Client: My target is the terminase TerL endonuclease subunit from Actinomycetes, possibly just one domain of it: MARGALRDETTFGVIWAADPKADPFAEETQRTANPGFGISPTRAFLRQAAVKAQQSPADLASYLRLHLGIRTKQQTKYLDLDAWDRNASIVDELRLRGRKCYGGLDLASTSDLCALCWVFPDEDRSGFDLLWRLWTPVDNVAALDKRTAGAASAWVKAGILTATPGNVADYDYIHATVMQDAEIFDVAEIAYDRWNSTQLVNDLTADGAPMVTMGQGYASMSSPTKELQRLVLSGTEETPVMRHGGNPAVRWMVDNFAVAMDPAGNVKPDKANAADKIDAVAALIMALSRAIAAGAEQTSACEDDGLMVV

My starting design is a 68-residue minibinder: SEREDRRQELKHDLKHAQYFLKREIFYYEEYASTPEGRGDPASLQGELRPIAELKEKVARLEAELAAV

How does it sit?

Consultant: All structures and binding changes here come from computed predictions, not measurements. On binder helix 1, Y19, K22, R23, F26 and Y27 gather around target W195, while R23, E24 and E30 form salt bridges with target D193, K268 and R194, respectively. Helix 3 lies along target Y218, D262 and N273. This design is the current lead.

Client: The first trial is G46R/P50W, on helix 3. G46's backbone hydrogen-bonds to target Y218, and P50 grazes target Y218, A260 and K268. The variant and the current lead should bind about equally: true or false?

Consultant: False; predicted binding is worse, and no reliable pose emerges. Two bulky side chains may crowd this face, though neither can be blamed alone.

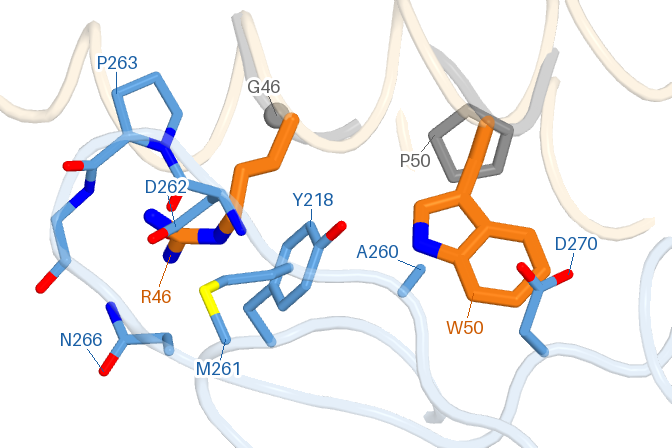
G46R/P50W laid onto the earlier pose near target Y218 and D262, with old side chains gray, new ones orange and target residues blue. Dashes in these pictures mark polar contacts in a single prediction; the text follows the consensus of the predictions, so the two can differ.

Client: F26, on helix 1, rests against target W195. With F26V, should we expect improvement?

Consultant: No, expect a decline. The binder's placement becomes uncertain, perhaps because valine cannot replace the ring's broad contact.

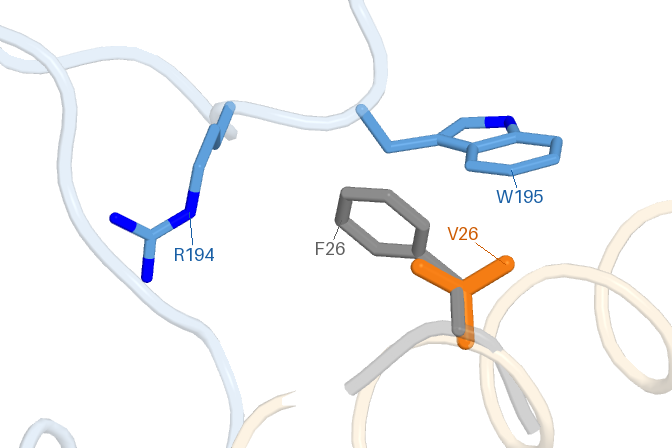
F26V beside target R194 and W195.

Client: Is F26K, replacing that same ring against target W195, bad news?

Consultant: Yes, predicted binding falls, again without a dependable pose. Lysine is longer than valine, so the missing ingredient may be an aromatic face.

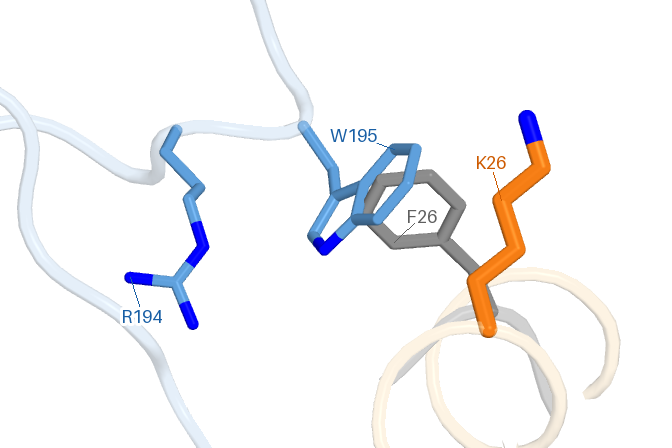
F26K beside target R194 and W195.

Client: On helix 3, E53 hydrogen-bonds to target N273 and sits near target D270, another acid. E53D makes a better binder: agree or disagree?

Consultant: Agree, it is predicted to bind better and becomes the current lead. D53 keeps the hydrogen bond, and its shorter side chain probably eases the repulsion. Binder R23 does lose a hydrogen bond to target Q216.

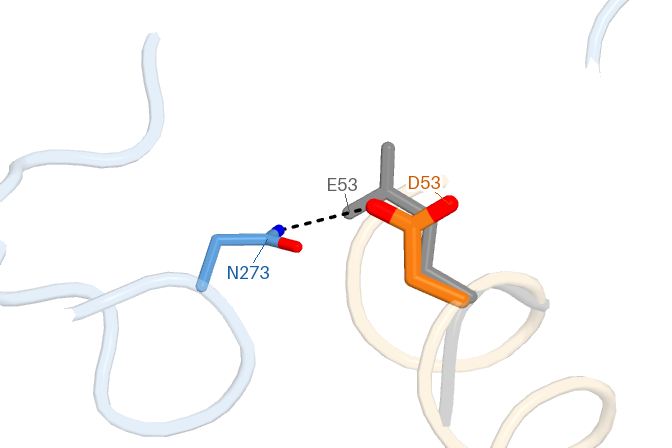
E53D near target N273, with the old binder laid onto the new pose.

Client: Which way does affinity move with E9Y/R23W, on helix 1? E9 has no steady partner, while R23 pairs with target D193 and lies against W195 and Q216.

Consultant: Sharply downward in the prediction, with no trustworthy pose. Losing the salt bridge is a plausible cause, but the substitutions are not separated.

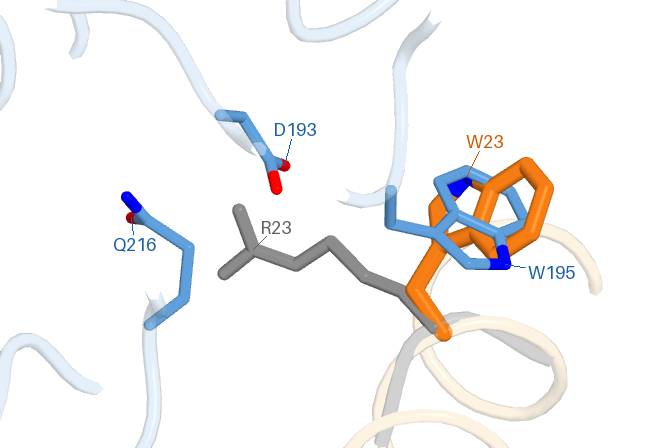
R23W laid onto the earlier pose near target D193, W195 and Q216.

Client: A42, on helix 3, only brushes target D262, P263 and A264. Is A42L expected to keep, gain or lose binding?

Consultant: It is expected to gain, and becomes the current lead. L42 settles against target P263 and A264, suggesting that leucine reaches a nonpolar patch alanine is too short to cover.

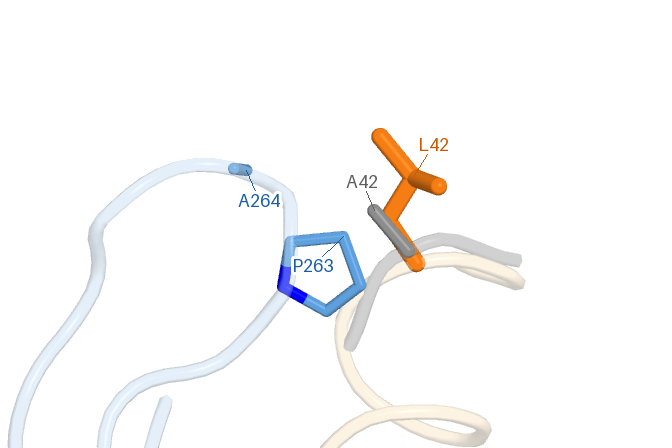
A42L beside target P263 and A264.

Client: Take H12W/E47F. On helix 1, H12 hydrogen-bonds to target D112. On helix 3, E47 bonds to the backbone of target Y218 and pairs with K268. Binding stays about equal: true or false?

Consultant: False; modelled binding improves, and both substitutions enter the current lead. W12 meets target N140 and A143, and F47 lies against target G217, Y218 and K268, though binder Y31 loses touch with target A219. Added packing may outweigh the lost polar bonds, but neither ring earns separate credit.

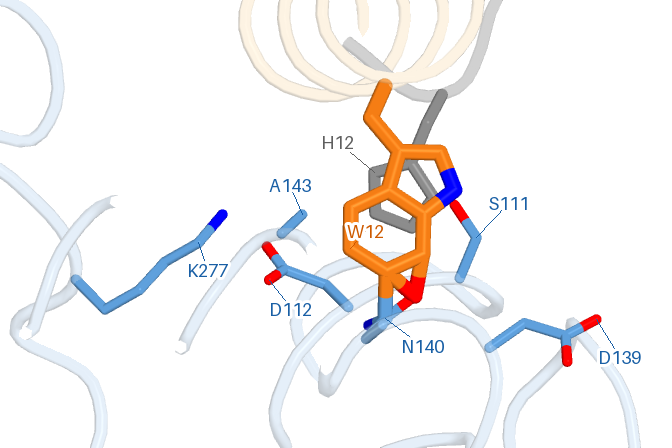
H12W near target D112, N140 and A143.

Client: H16, on helix 1, lightly touches target D112 and K277. Should we expect H16Y to help?

Consultant: No, expect no meaningful change, so H16 stays. Tyrosine leans on target K277, but that contact apparently adds little.

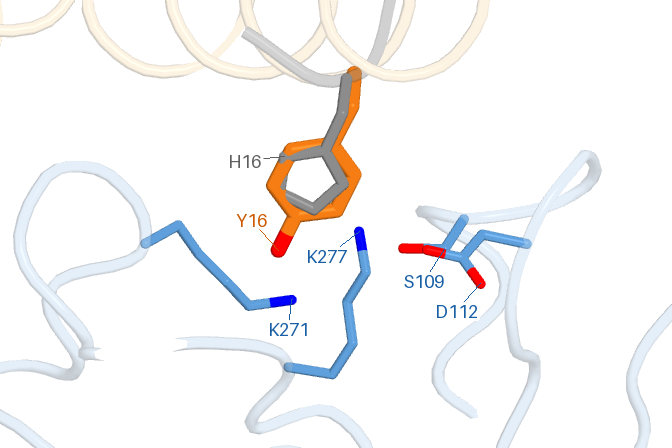
H16Y near target D112 and K277.

Client: Is G46A bad news, given that G46 meets target Y218 through a backbone hydrogen bond?

Consultant: Yes, predicted binding is far worse. A46 keeps that bond and presses on target Y218 and D262, but the pose shifts. Binder L42, S43 and Q45 lose contacts with target A264, D262 and P263, respectively. Even a methyl group seems too much where the helix passes so close.

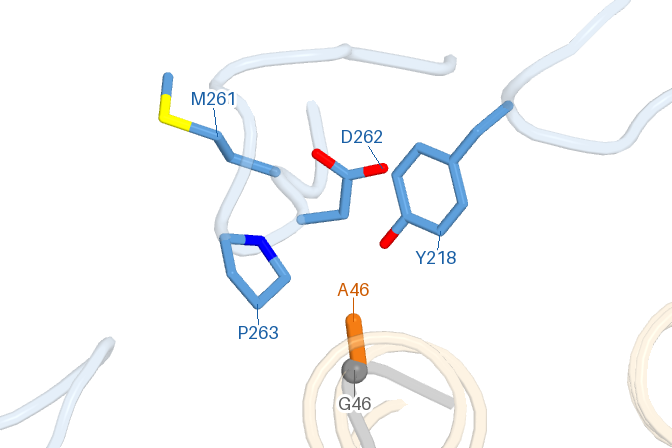
G46A near target Y218 and D262, with the old binder laid onto the new pose.

Client: On helix 1, Y19 hydrogen-bonds to target N196 and the A108 backbone and touches W195, while R23 pairs with target D193. Y19R/R23G binds better: agree or disagree?

Consultant: Disagree; it is predicted to be far worse, with no settled placement. Stripping two well-connected side chains from around target W195 probably explains it, though their shares are unknown.

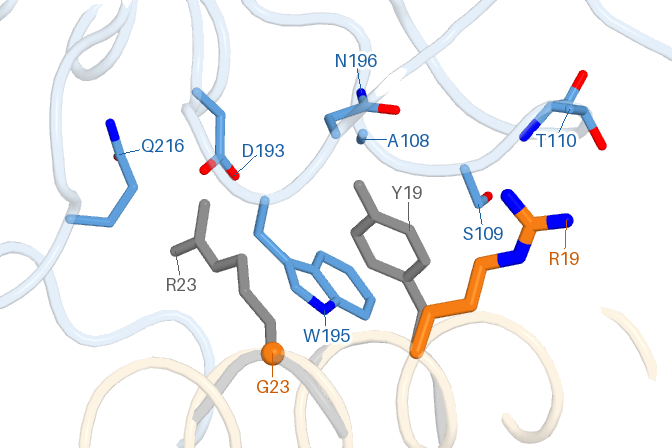
Y19R/R23G laid onto the earlier pose near target A108, D193, W195 and N196.

Client: E9 now forms a salt bridge with target K146, and D53 bonds to target N273. Where does affinity go with E9R/D53E?

Consultant: Downward, as computed. R9 faces the positive target K146, and E53 keeps its hydrogen bond but approaches the negative target D270. Either repulsion could hurt, despite a new contact between binder W12 and target S111.

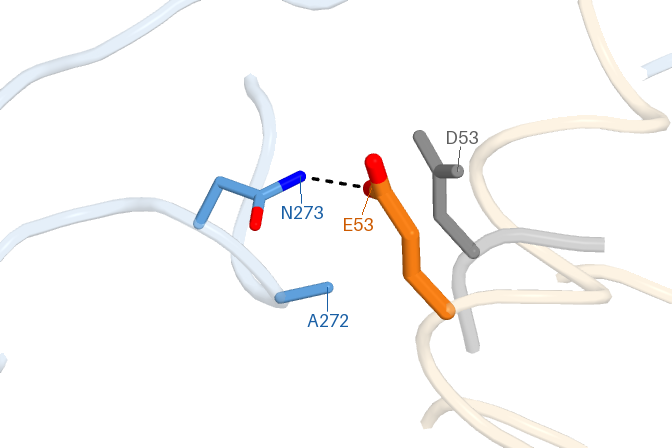
D53E beside target A272 and N273.

Client: W12 sits against target N140 and A143, while R49, on helix 3, has no regular partner. Should W12H/R49N keep, gain or lose binding?

Consultant: It is expected to lose a great deal. H12 only skims target S111 and D112, and N49 also lacks a partner. The pose shifts, breaking the salt bridges from binder E9 and D13 to target K146 and R147. Losing the large ring is the likelier cause, though it is not isolated.

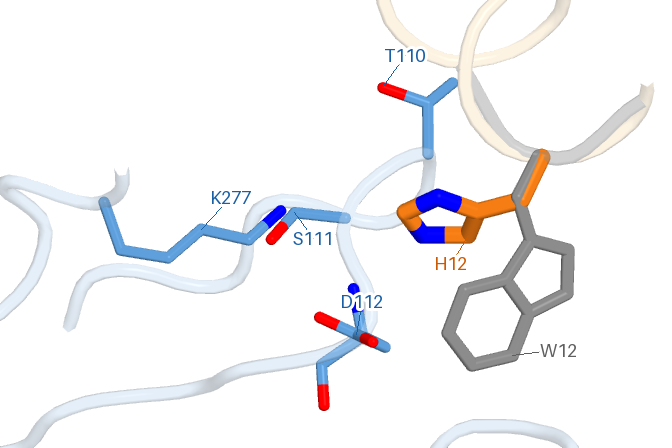
W12H near target S111 and D112, with the old binder laid onto the new pose.

Client: Consider F26W/S43T. F26 touches target W195, and S43, on helix 3, hydrogen-bonds to target D262. This binds about as well as the current lead: true or false?

Consultant: False; it is predicted to bind better, and both substitutions carry forward. W26 still meets target W195, while T43 keeps the hydrogen bond and adds contact with target Y218. The broader ring, the extra methyl group or both may improve the fit.

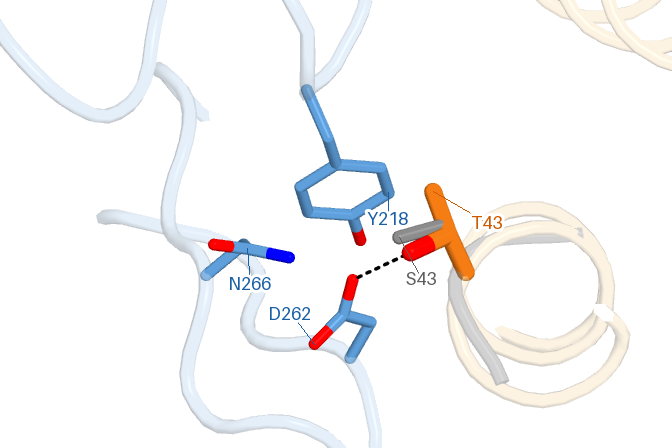
S43T near target Y218, D262 and N266.

Client: Y19 contacts target A108, S109, W195 and N196, and L42 covers target P263 and A264. If we introduce Y19N/L42V, should the binder improve?

Consultant: No, expect a steep decline, with no credible pose. Both replacements are shorter and may fall short of their partners.

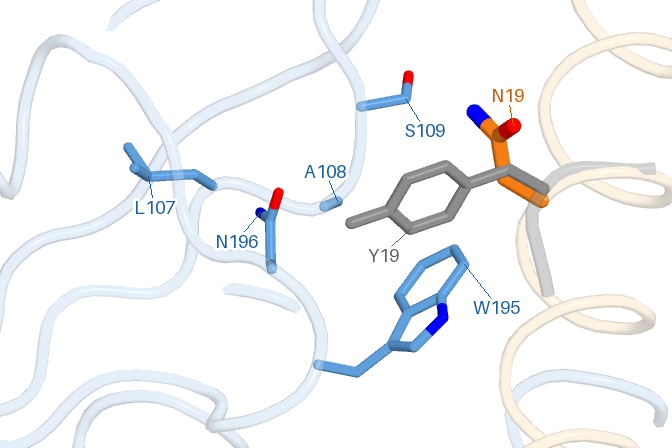
Y19N laid onto the earlier pose near target A108, W195 and N196.

Client: K22, on helix 1, lies along target W195. Is K22Y bad news?

Consultant: Yes, predicted binding drops sharply, and the placement is unresolved. A flexible lysine may fit where a rigid ring cannot, but the contacts do not explain so large a loss.

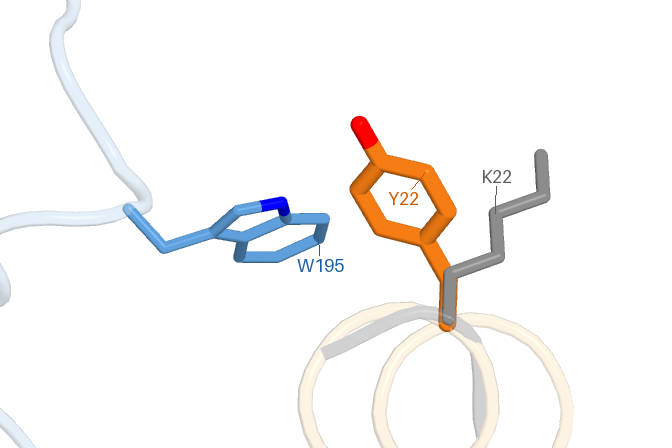
K22Y laid onto the earlier pose beside target W195.

Client: Y27, on helix 1, hydrogen-bonds to target D193 and the backbone of R194, W195 and Q216. K57, on helix 3, grazes target K271 and A272. Which way does Y27H/K57I move affinity?

Consultant: Far downward in the prediction, leaving no reliable pose. Histidine probably cannot reproduce tyrosine's hydrogen bonds, although K57I may contribute.

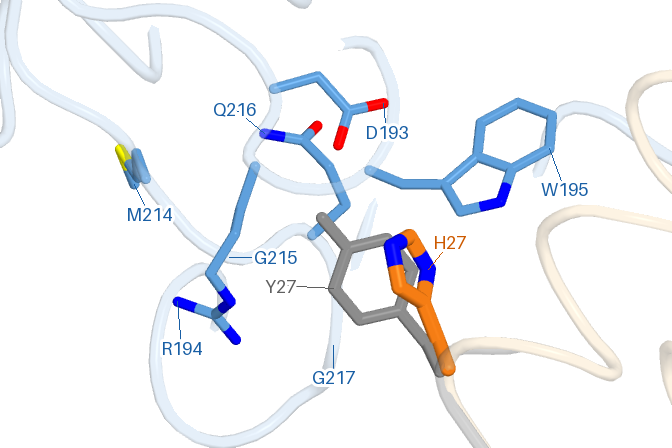
Y27H laid onto the earlier pose near target D193, R194, W195 and Q216.

Client: W12 now bonds to the backbone of target S111 and nestles among N140, A143, L144, R147 and K277. R23 still pairs with target D193. Should W12H/R23G keep, gain or lose binding?

Consultant: Expect a heavy loss, with no convincing placement. Giving up both the ring's packing and the salt bridge may loosen helix 1 in two places.

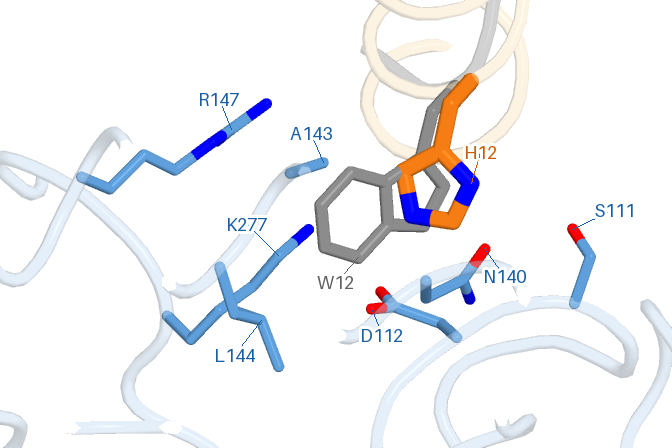
W12H laid onto the earlier pose near target S111, N140, A143 and R147.

Client: Which design comes out best overall?

Consultant: The one carrying H12W/F26W/A42L/S43T/E47F/E53D. It is predicted to bind far better than the start, with a confidently modelled interface: SEREDRRQELKWDLKHAQYFLKREIWYYEEYASTPEGRGDPLTLQGFLRPIADLKEKVARLEAELAAV

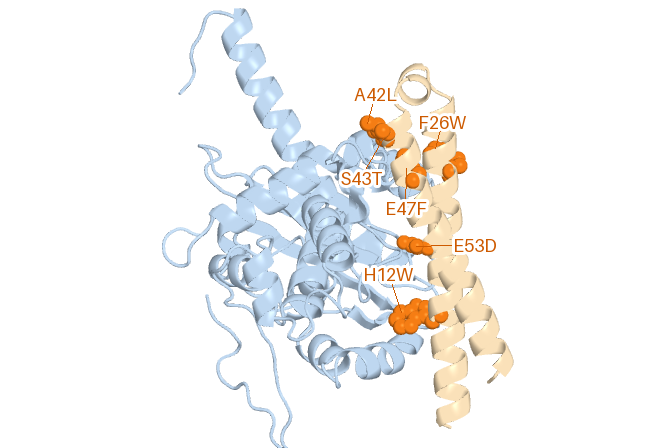
The whole final complex, with the target pale blue, the binder pale orange and side chains that differ from the start as orange spheres.

Client: So what does this target want from a binder?

Consultant: On helix 1, the predictions favor surrounding target W195 with Y19, K22, R23, Y27 and an aromatic residue at 26. The tyrosines add hydrogen bonds, and the arginine pairs with target D193. They also favor tryptophan at 12, against the target helix bearing N140 and A143.

On helix 3, they favor leucine at 42 against target P263, threonine at 43 and phenylalanine at 47 around target Y218, glycine at 46, and the shorter acid at 53. The evidence for binder positions 12, 19, 23, 27, 43 and 47 comes only from paired substitutions, so it is less certain.

They disfavor added bulk at binder position 46, tyrosine at 22, loss of the ring at 26, shrinking the side chains around target W195, and like charges near target K146 or D270.